The target was an AlpA family transcriptional regulator from bacteria.

Target sequence: MYLEENKTKEDYKRDLSNTKVLRMKELPDVVGAKSSTIYTWIREGKFPAPKKMQRISIWDKDVVENWVAEKLAS

Starting nanobody, numbered sequentially along its chain: QVQLQESGGGSVQAGGSLTLSCAASGYTSSIYAMGWFRQAPGKENEGVAAIQVLLDIPTYADSVKGRFTISRDNAKDTVYLRMNSLKPEDTAIYYCASLLSLEGLDPEFDYWGQGTQVTVSS

Backbone model:
Amino acid sequence: MYLEENKTKEDYKRDLSNTKVLRMKELPDVVGAKSSTIYTWIREGKFPAPKKMQRISIWDKDVVENWVAEKLAS
Amino acid sequence: QVQLQESGGGSVQAGGSLTLSCAASGYTSSIYAMGWFRQAPGKENEGVAAIQVLLDIPTYADSVKGRFTISRDNAKDTVYLRMNSLKPEDTAIYYCASLLSLEGLDPEFDYWGQGTQVTVSS
Repeated sequence: MYLEENKTKEDYKRDLSNTKVLRMKELPDVVGAKSSTIYTWIREGKFPAPKKMQRISIWDKDVVENWVAEKLAS
Repeated sequence: QVQLQESGGGSVQAGGSLTLSCAASGYTSSIYAMGWFRQAPGKENEGVAAIQVLLDIPTYADSVKGRFTISRDNAKDTVYLRMNSLKPEDTAIYYCASLLSLEGLDPEFDYWGQGTQVTVSS
């Protein structure tokens, strides 16, 4: 019956809860928008710019979560 | 596509407590956030609380902070609003709503429940 179990939504949620930084591949799920939209927002100053770590763009998760909370409150 | 059903409304004395529930059905995997809005007679609809479903990121209107708690049961696609220390000013019709994305910077919630009355008497 159960041949294989991939990472569940709960496992993904737990992994995200344990990290302190996000990369672009996680942002659409957390932010609720496509990556193209998020890049546009960054260019327009409407979303926090990434920190650059040796060619890798990262965002502090707390900063992104606060941004989400602010948008949901408006 | 998404249907929302509120329950738990009613009448209480000032200082009392109520818990509202909102069950989501349909394409619930597409829901980004769920929230509660309220409308008192003669007033505009106002946001009360919302929760982002992936990380359970809550937000609250200033008028309810510390008194209301939003929470979620992922297994049942259900959101709760626990309302403590109720005041007559909290009297309103409370609506559950769901949001599919934040693509707009001023997003409007996409699906709405029918509303449930909360009445707080002095």

All structures and binding effects described here were predicted by computation, not measured.

The first variant carried I57V in the binder's CDR2, where Ile57 lay against Glu65 and Val68 of a target helix. Predicted binding was weaker. Valine, shorter by a carbon, kept only Glu65, so in this setting the lost reach to Val68 probably mattered.

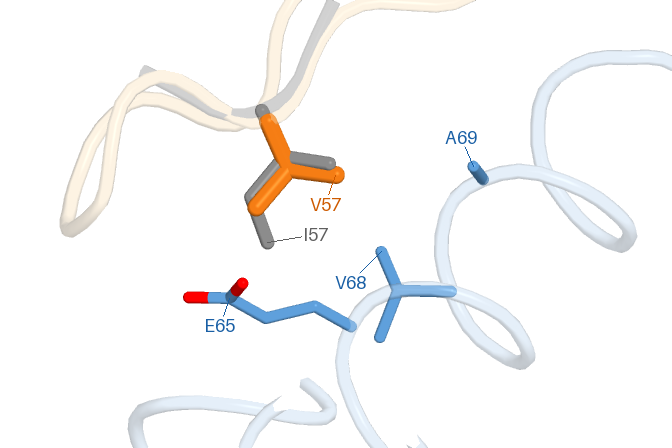
I57V near target Glu65, Val68 and Ala69, with the old side chain gray, the new one orange and target residues blue. Each close-up shows one of several predicted models, with close polar atoms joined by dashes; the text counts only contacts that most of the models share.

Y32I replaced a CDR1 tyrosine that rested on target Val30, Val31 and Gly32 and hydrogen-bonded to the backbone of both valines. The variant scored far below the incumbent, the best design so far, and could not be placed reliably on the target. Isoleucine has neither the broad ring nor the hydroxyl, and this site may need both.

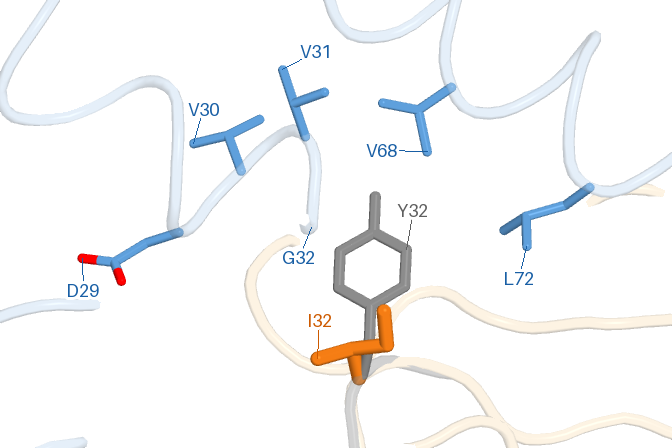
Y32I laid onto the earlier pose, near target Val30, Val31 and Gly32.

In CDR3, E103P replaced a glutamate that touched target Ala33 and Thr37 and hydrogen-bonded to Thr37 and the Lys34 backbone. Predicted binding was greatly reduced, and the binding geometry became uncertain. Proline cannot supply the carboxylate's hydrogen bonds and may also have distorted the loop.

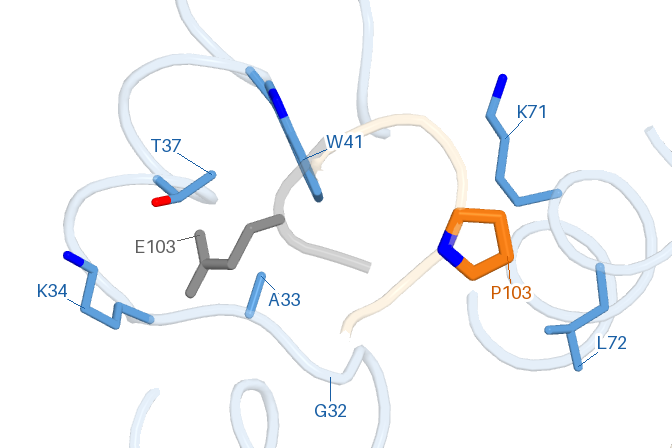
E103P laid onto the earlier pose, near target Ala33, Lys34 and Thr37.

L54K, L102P and L105P came together. Leu54 of CDR2 lay against target Tyr12, Leu16, Asp29 and Val30. In CDR3, Leu102 touched target Lys71 and made a backbone hydrogen bond with Gly32, while Leu105 met target Trp41, Lys46, Trp67 and Lys71. The variant came out far behind in the prediction, without a dependable placement. A charge on a largely nonpolar patch or prolines constraining CDR3 could each have been responsible.

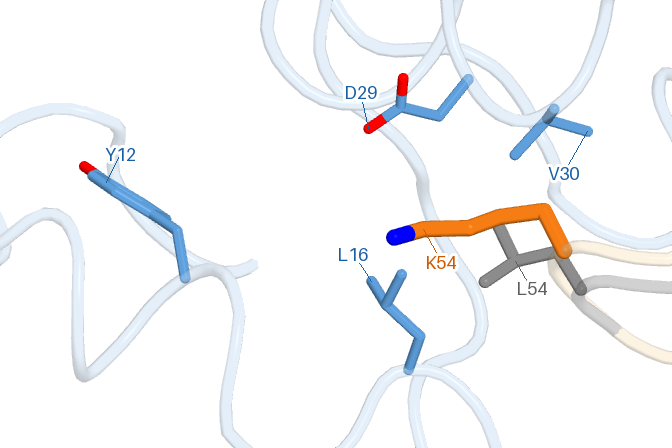
L54K near target Tyr12, Leu16, Asp29 and Val30.

Q52T and V53T altered CDR2, where Gln52 hydrogen-bonded to the target's Val30 backbone and touched Val68, and Val53 grazed target Lys13. Predicted binding was improved, and this variant became the incumbent. Thr52 only brushed target Val68 and Leu72, and Thr53 made no lasting contact. Since contacts were mainly lost, they did not explain the gain.

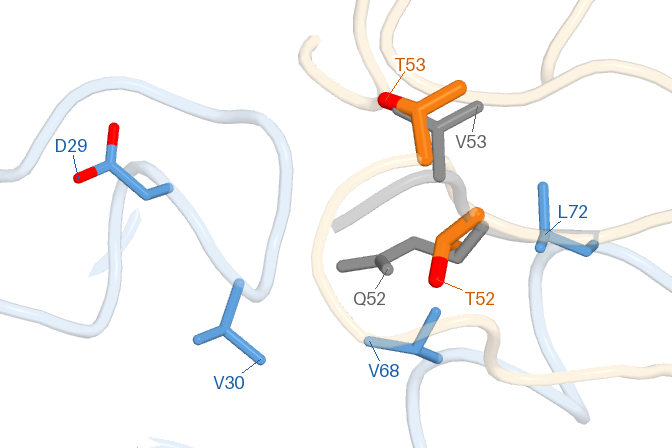
Q52T and V53T near target Val30, Val68 and Leu72.

L54R, L102S and E103F replaced the leucine on target Tyr12, Leu16 and Asp29, the leucine backbone-bonded to target Gly32, and the glutamate bonded to target Lys34 and Thr37. Predicted binding was much weaker, with no trustworthy arrangement of the complex. Losing the carboxylate again was a plausible cause, though not separable from the other substitutions.

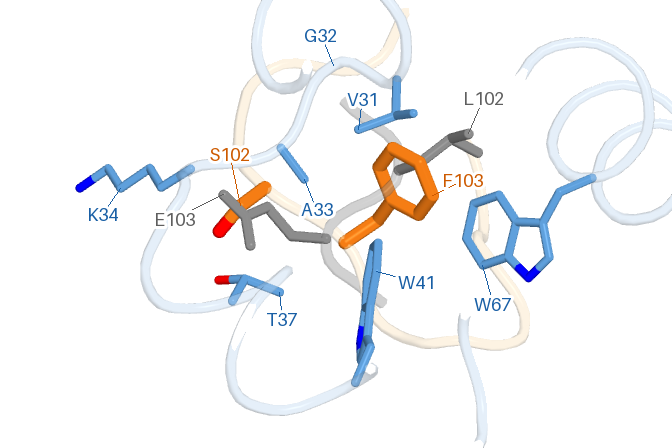
E103F and L102S near target Gly32, Lys34 and Thr37.

L105G removed the CDR3 side chain lying against target Trp41, Lys46, Trp67 and Lys71. This variant scored above the incumbent and replaced it. The Gly105 backbone hydrogen-bonded to target Lys71, and the binder's Pro107 gained contact with Lys71 and Leu72, although its Asn74 lost a hydrogen bond to target Lys13. Glycine probably let the loop settle against the helix, outweighing the leucine's contacts.

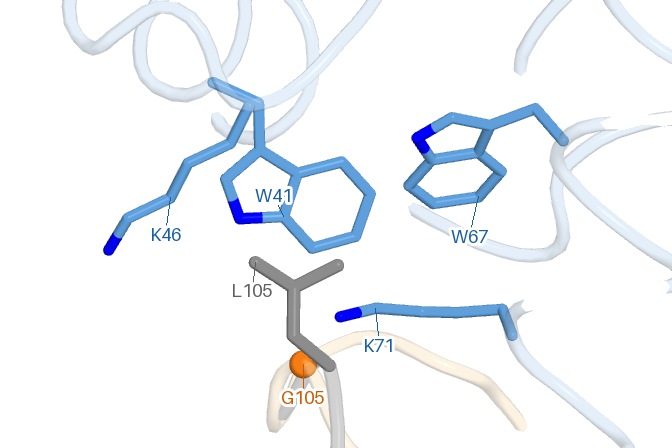
L105G near target Trp41, Lys46, Trp67 and Lys71.

L54V, S101Y and G105D changed the leucine on target Tyr12, Leu16 and Asp29, a CDR3 serine grazing target Gly32, and the glycine bonded to target Lys71. Predicted binding fell sharply. Tyr101 remained marginal and Asp105 kept the backbone bond, but Val54 reached only Asp29, and the binder's Glu103 lost its hold on target Thr37. Both losses may have contributed, despite some new contacts elsewhere.

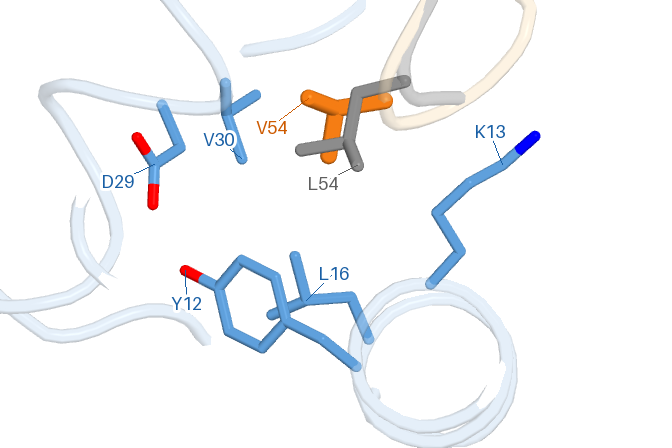
L54V near target Tyr12, Leu16 and Asp29.

D106T removed a CDR3 salt bridge with target Lys71. Predicted binding was essentially unchanged, and the incumbent stayed. Thr106 had no steady partner, while the binder's Pro107 gained target Ser74. The bridge seemed to add little, as is common when water competes for the charges.

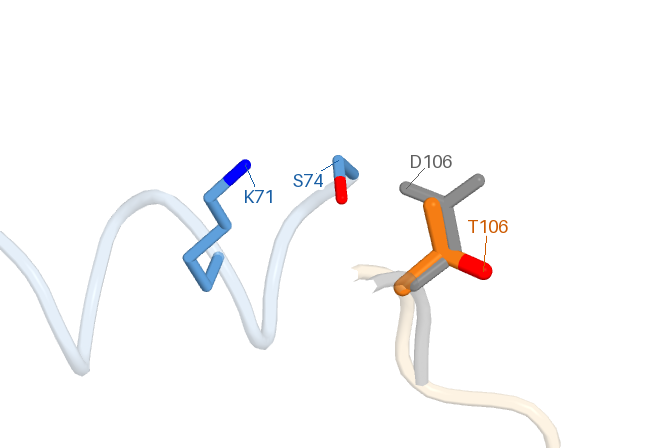
D106T near target Lys71 and Ser74.

P58T and E103A replaced a CDR2 proline that skimmed target Ala69 and the glutamate bonded to target Lys34 and Thr37. The pair came out behind in the prediction. Thr58 stayed just as peripheral, whereas Ala103 lost the hydrogen bonds and merely brushed target Gly32, making it the likelier cause.

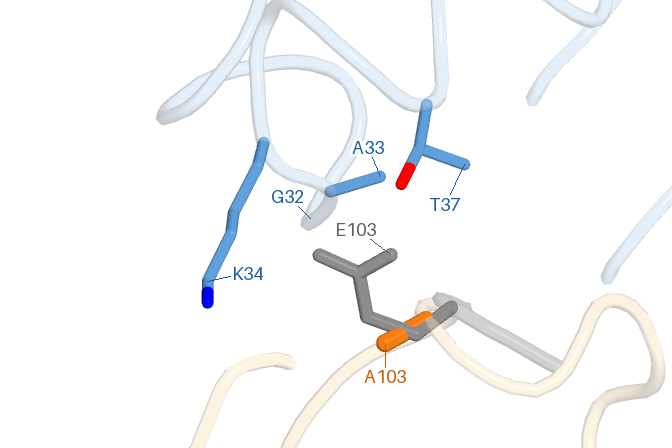
E103A near target Gly32, Ala33, Lys34 and Thr37.

I57V returned alongside P58R and F109W. Ile57 now touched target Glu65, Val68 and Ala69, Pro58 grazed Ala69, and Phe109 of CDR3 had no stable target contact. Predicted binding was stronger, and all three substitutions were carried forward. This time Val57 kept the isoleucine's partners, and Arg58 remained peripheral. Trp109 reached target Leu72, which the binder's Pro107 relinquished. The larger ring on a nonpolar side chain may have helped, but was never tested alone.

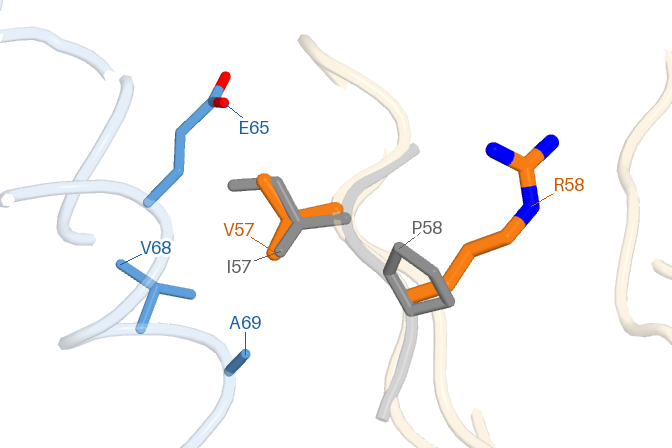
I57V and P58R near target Glu65, Val68 and Ala69.

Y32F, L55Q and T59E altered the tyrosine bonded to the target's Val30 and Val31 backbone, a CDR2 leucine on target Leu16 and Val30, and a CDR2 threonine on target Ala69, Leu72 and Ala73. The variant scored below the incumbent. Phe32 kept the ring contacts and added target Val68, but lacked the hydrogen bonds. Gln55 traded target Val30 for a hydrogen bond to Lys61, and Glu59 retained only Ala73. Any of these losses could have counted.

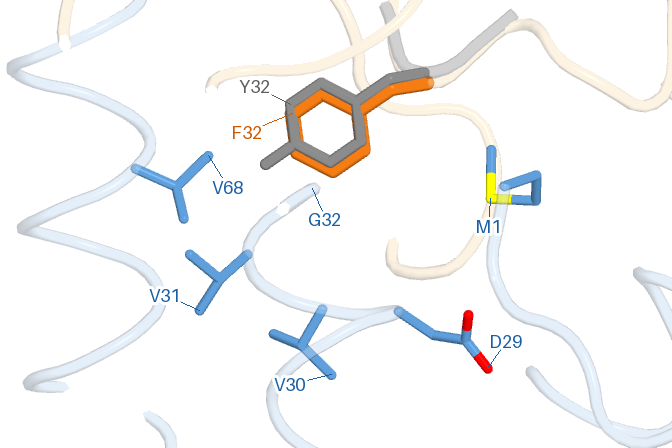
Y32F near target Val30, Val31, Gly32 and Val68.

L55Q was also paired with P107M, replacing the leucine on target Leu16 and Val30 and the CDR3 proline on target Lys71. Predicted binding was reduced. Met107 added target Leu72, but the binder's Gly105 lost its bond to Lys71. As in the previous variant, Gln55 gave up target Val30 and the neighboring Leu54 slipped off target Leu16, suggesting that the two leucines worked as a nonpolar pair.

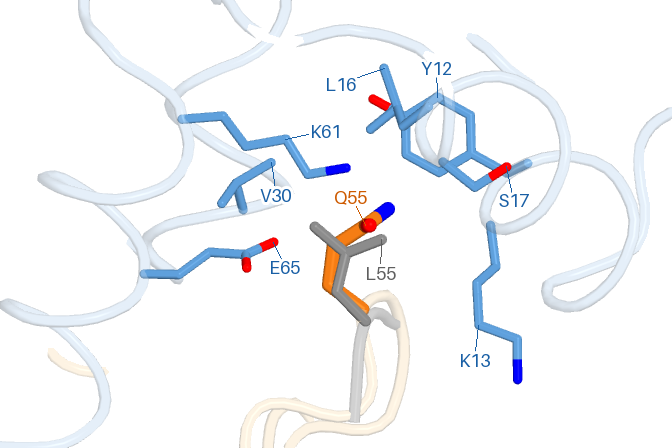
L55Q near target Leu16, Val30 and Lys61.

D56G and S101D replaced a CDR2 aspartate salt-bridged to target Lys13 and the serine grazing target Gly32. The variant came out about level in the prediction and was not kept. Gly56 made no consistent contact and Asp101 stayed marginal, so this bridge also appeared dispensable.

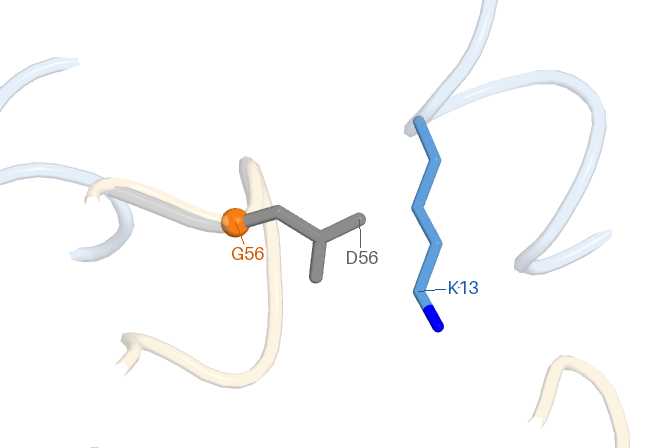
D56G near target Lys13.

A33T, L54R and D106I changed a CDR1 alanine that brushed target Leu72, the leucine on target Tyr12, Leu16 and Asp29, and the aspartate paired with target Lys71. The variant scored far below the incumbent. Thr33 met Leu72 more fully, Ile106 lost the bridge, and Arg54 kept only Asp29. The binder also lost contacts at Ala50, Asp56 and Thr59. Because the Lys71 bridge had seemed expendable, arginine's poor match to the nonpolar patch was the leading suspect.

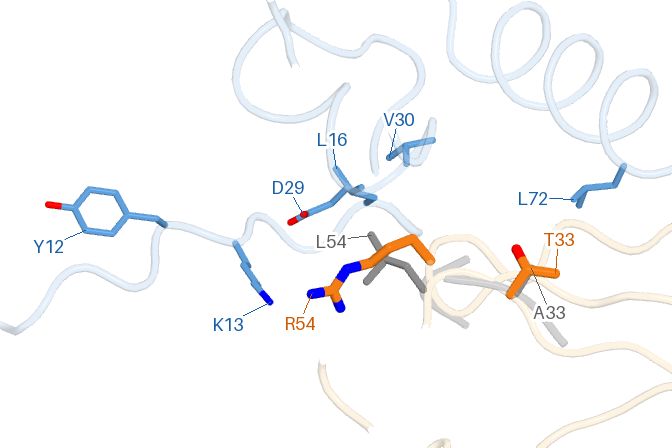
L54R and A33T near target Tyr12, Leu16, Asp29 and Leu72.

D106N exchanged the aspartate bridging to target Lys71 for its neutral amide. Predicted binding was about the same, leaving the incumbent in place. Asn106 only skimmed target Lys71 and Ser74, again implying that the charge mattered little.

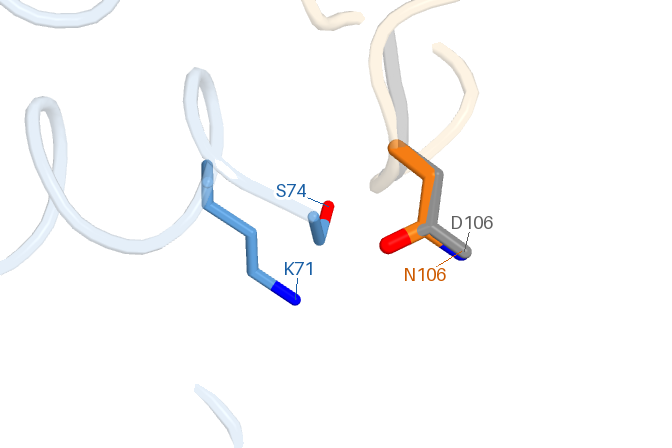
D106N near target Lys71 and Ser74.

The best design overall carried Q52T, V53T, I57V, P58R, L105G and F109W. It scored far above the starting nanobody, with a confidently predicted interface.

Final sequence: QVQLQESGGGSVQAGGSLTLSCAASGYTSSIYAMGWFRQAPGKENEGVAAITTLLDVRTYADSVKGRFTISRDNAKDTVYLRMNSLKPEDTAIYYCASLLSLEGGDPEWDYWGQGTQVTVSS

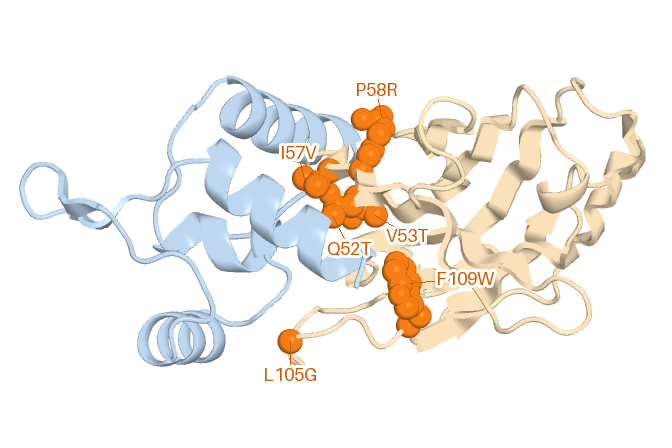
The final complex, with the target pale blue, the binder pale orange and side chains that differ from the start as orange spheres.

The predictions favored a binder that gripped the target's Val30 to Thr37 stretch with hydrogen bonds, using tyrosine at binder position 32, glutamate at 103 and the backbone of 102. They favored leucines at 54 and 55 over the patch around target Tyr12, Leu16 and Val30. Every variant that shortened or charged Leu54 did far worse, although each carried other substitutions.

Along the target helix from Glu65 to Ala73, the preferred design had valine or isoleucine at 57 depending on context, threonine at 59 and tryptophan at 109, with glycine at 105 letting the CDR3 backbone approach target Lys71. The salt bridges from binder positions 56 and 106 appeared optional. The changes to avoid, by these predictions, were removing the Tyr32 ring or Glu103 carboxylate and, less certainly, making the CDR2 leucines polar or adding prolines at 102 to 105.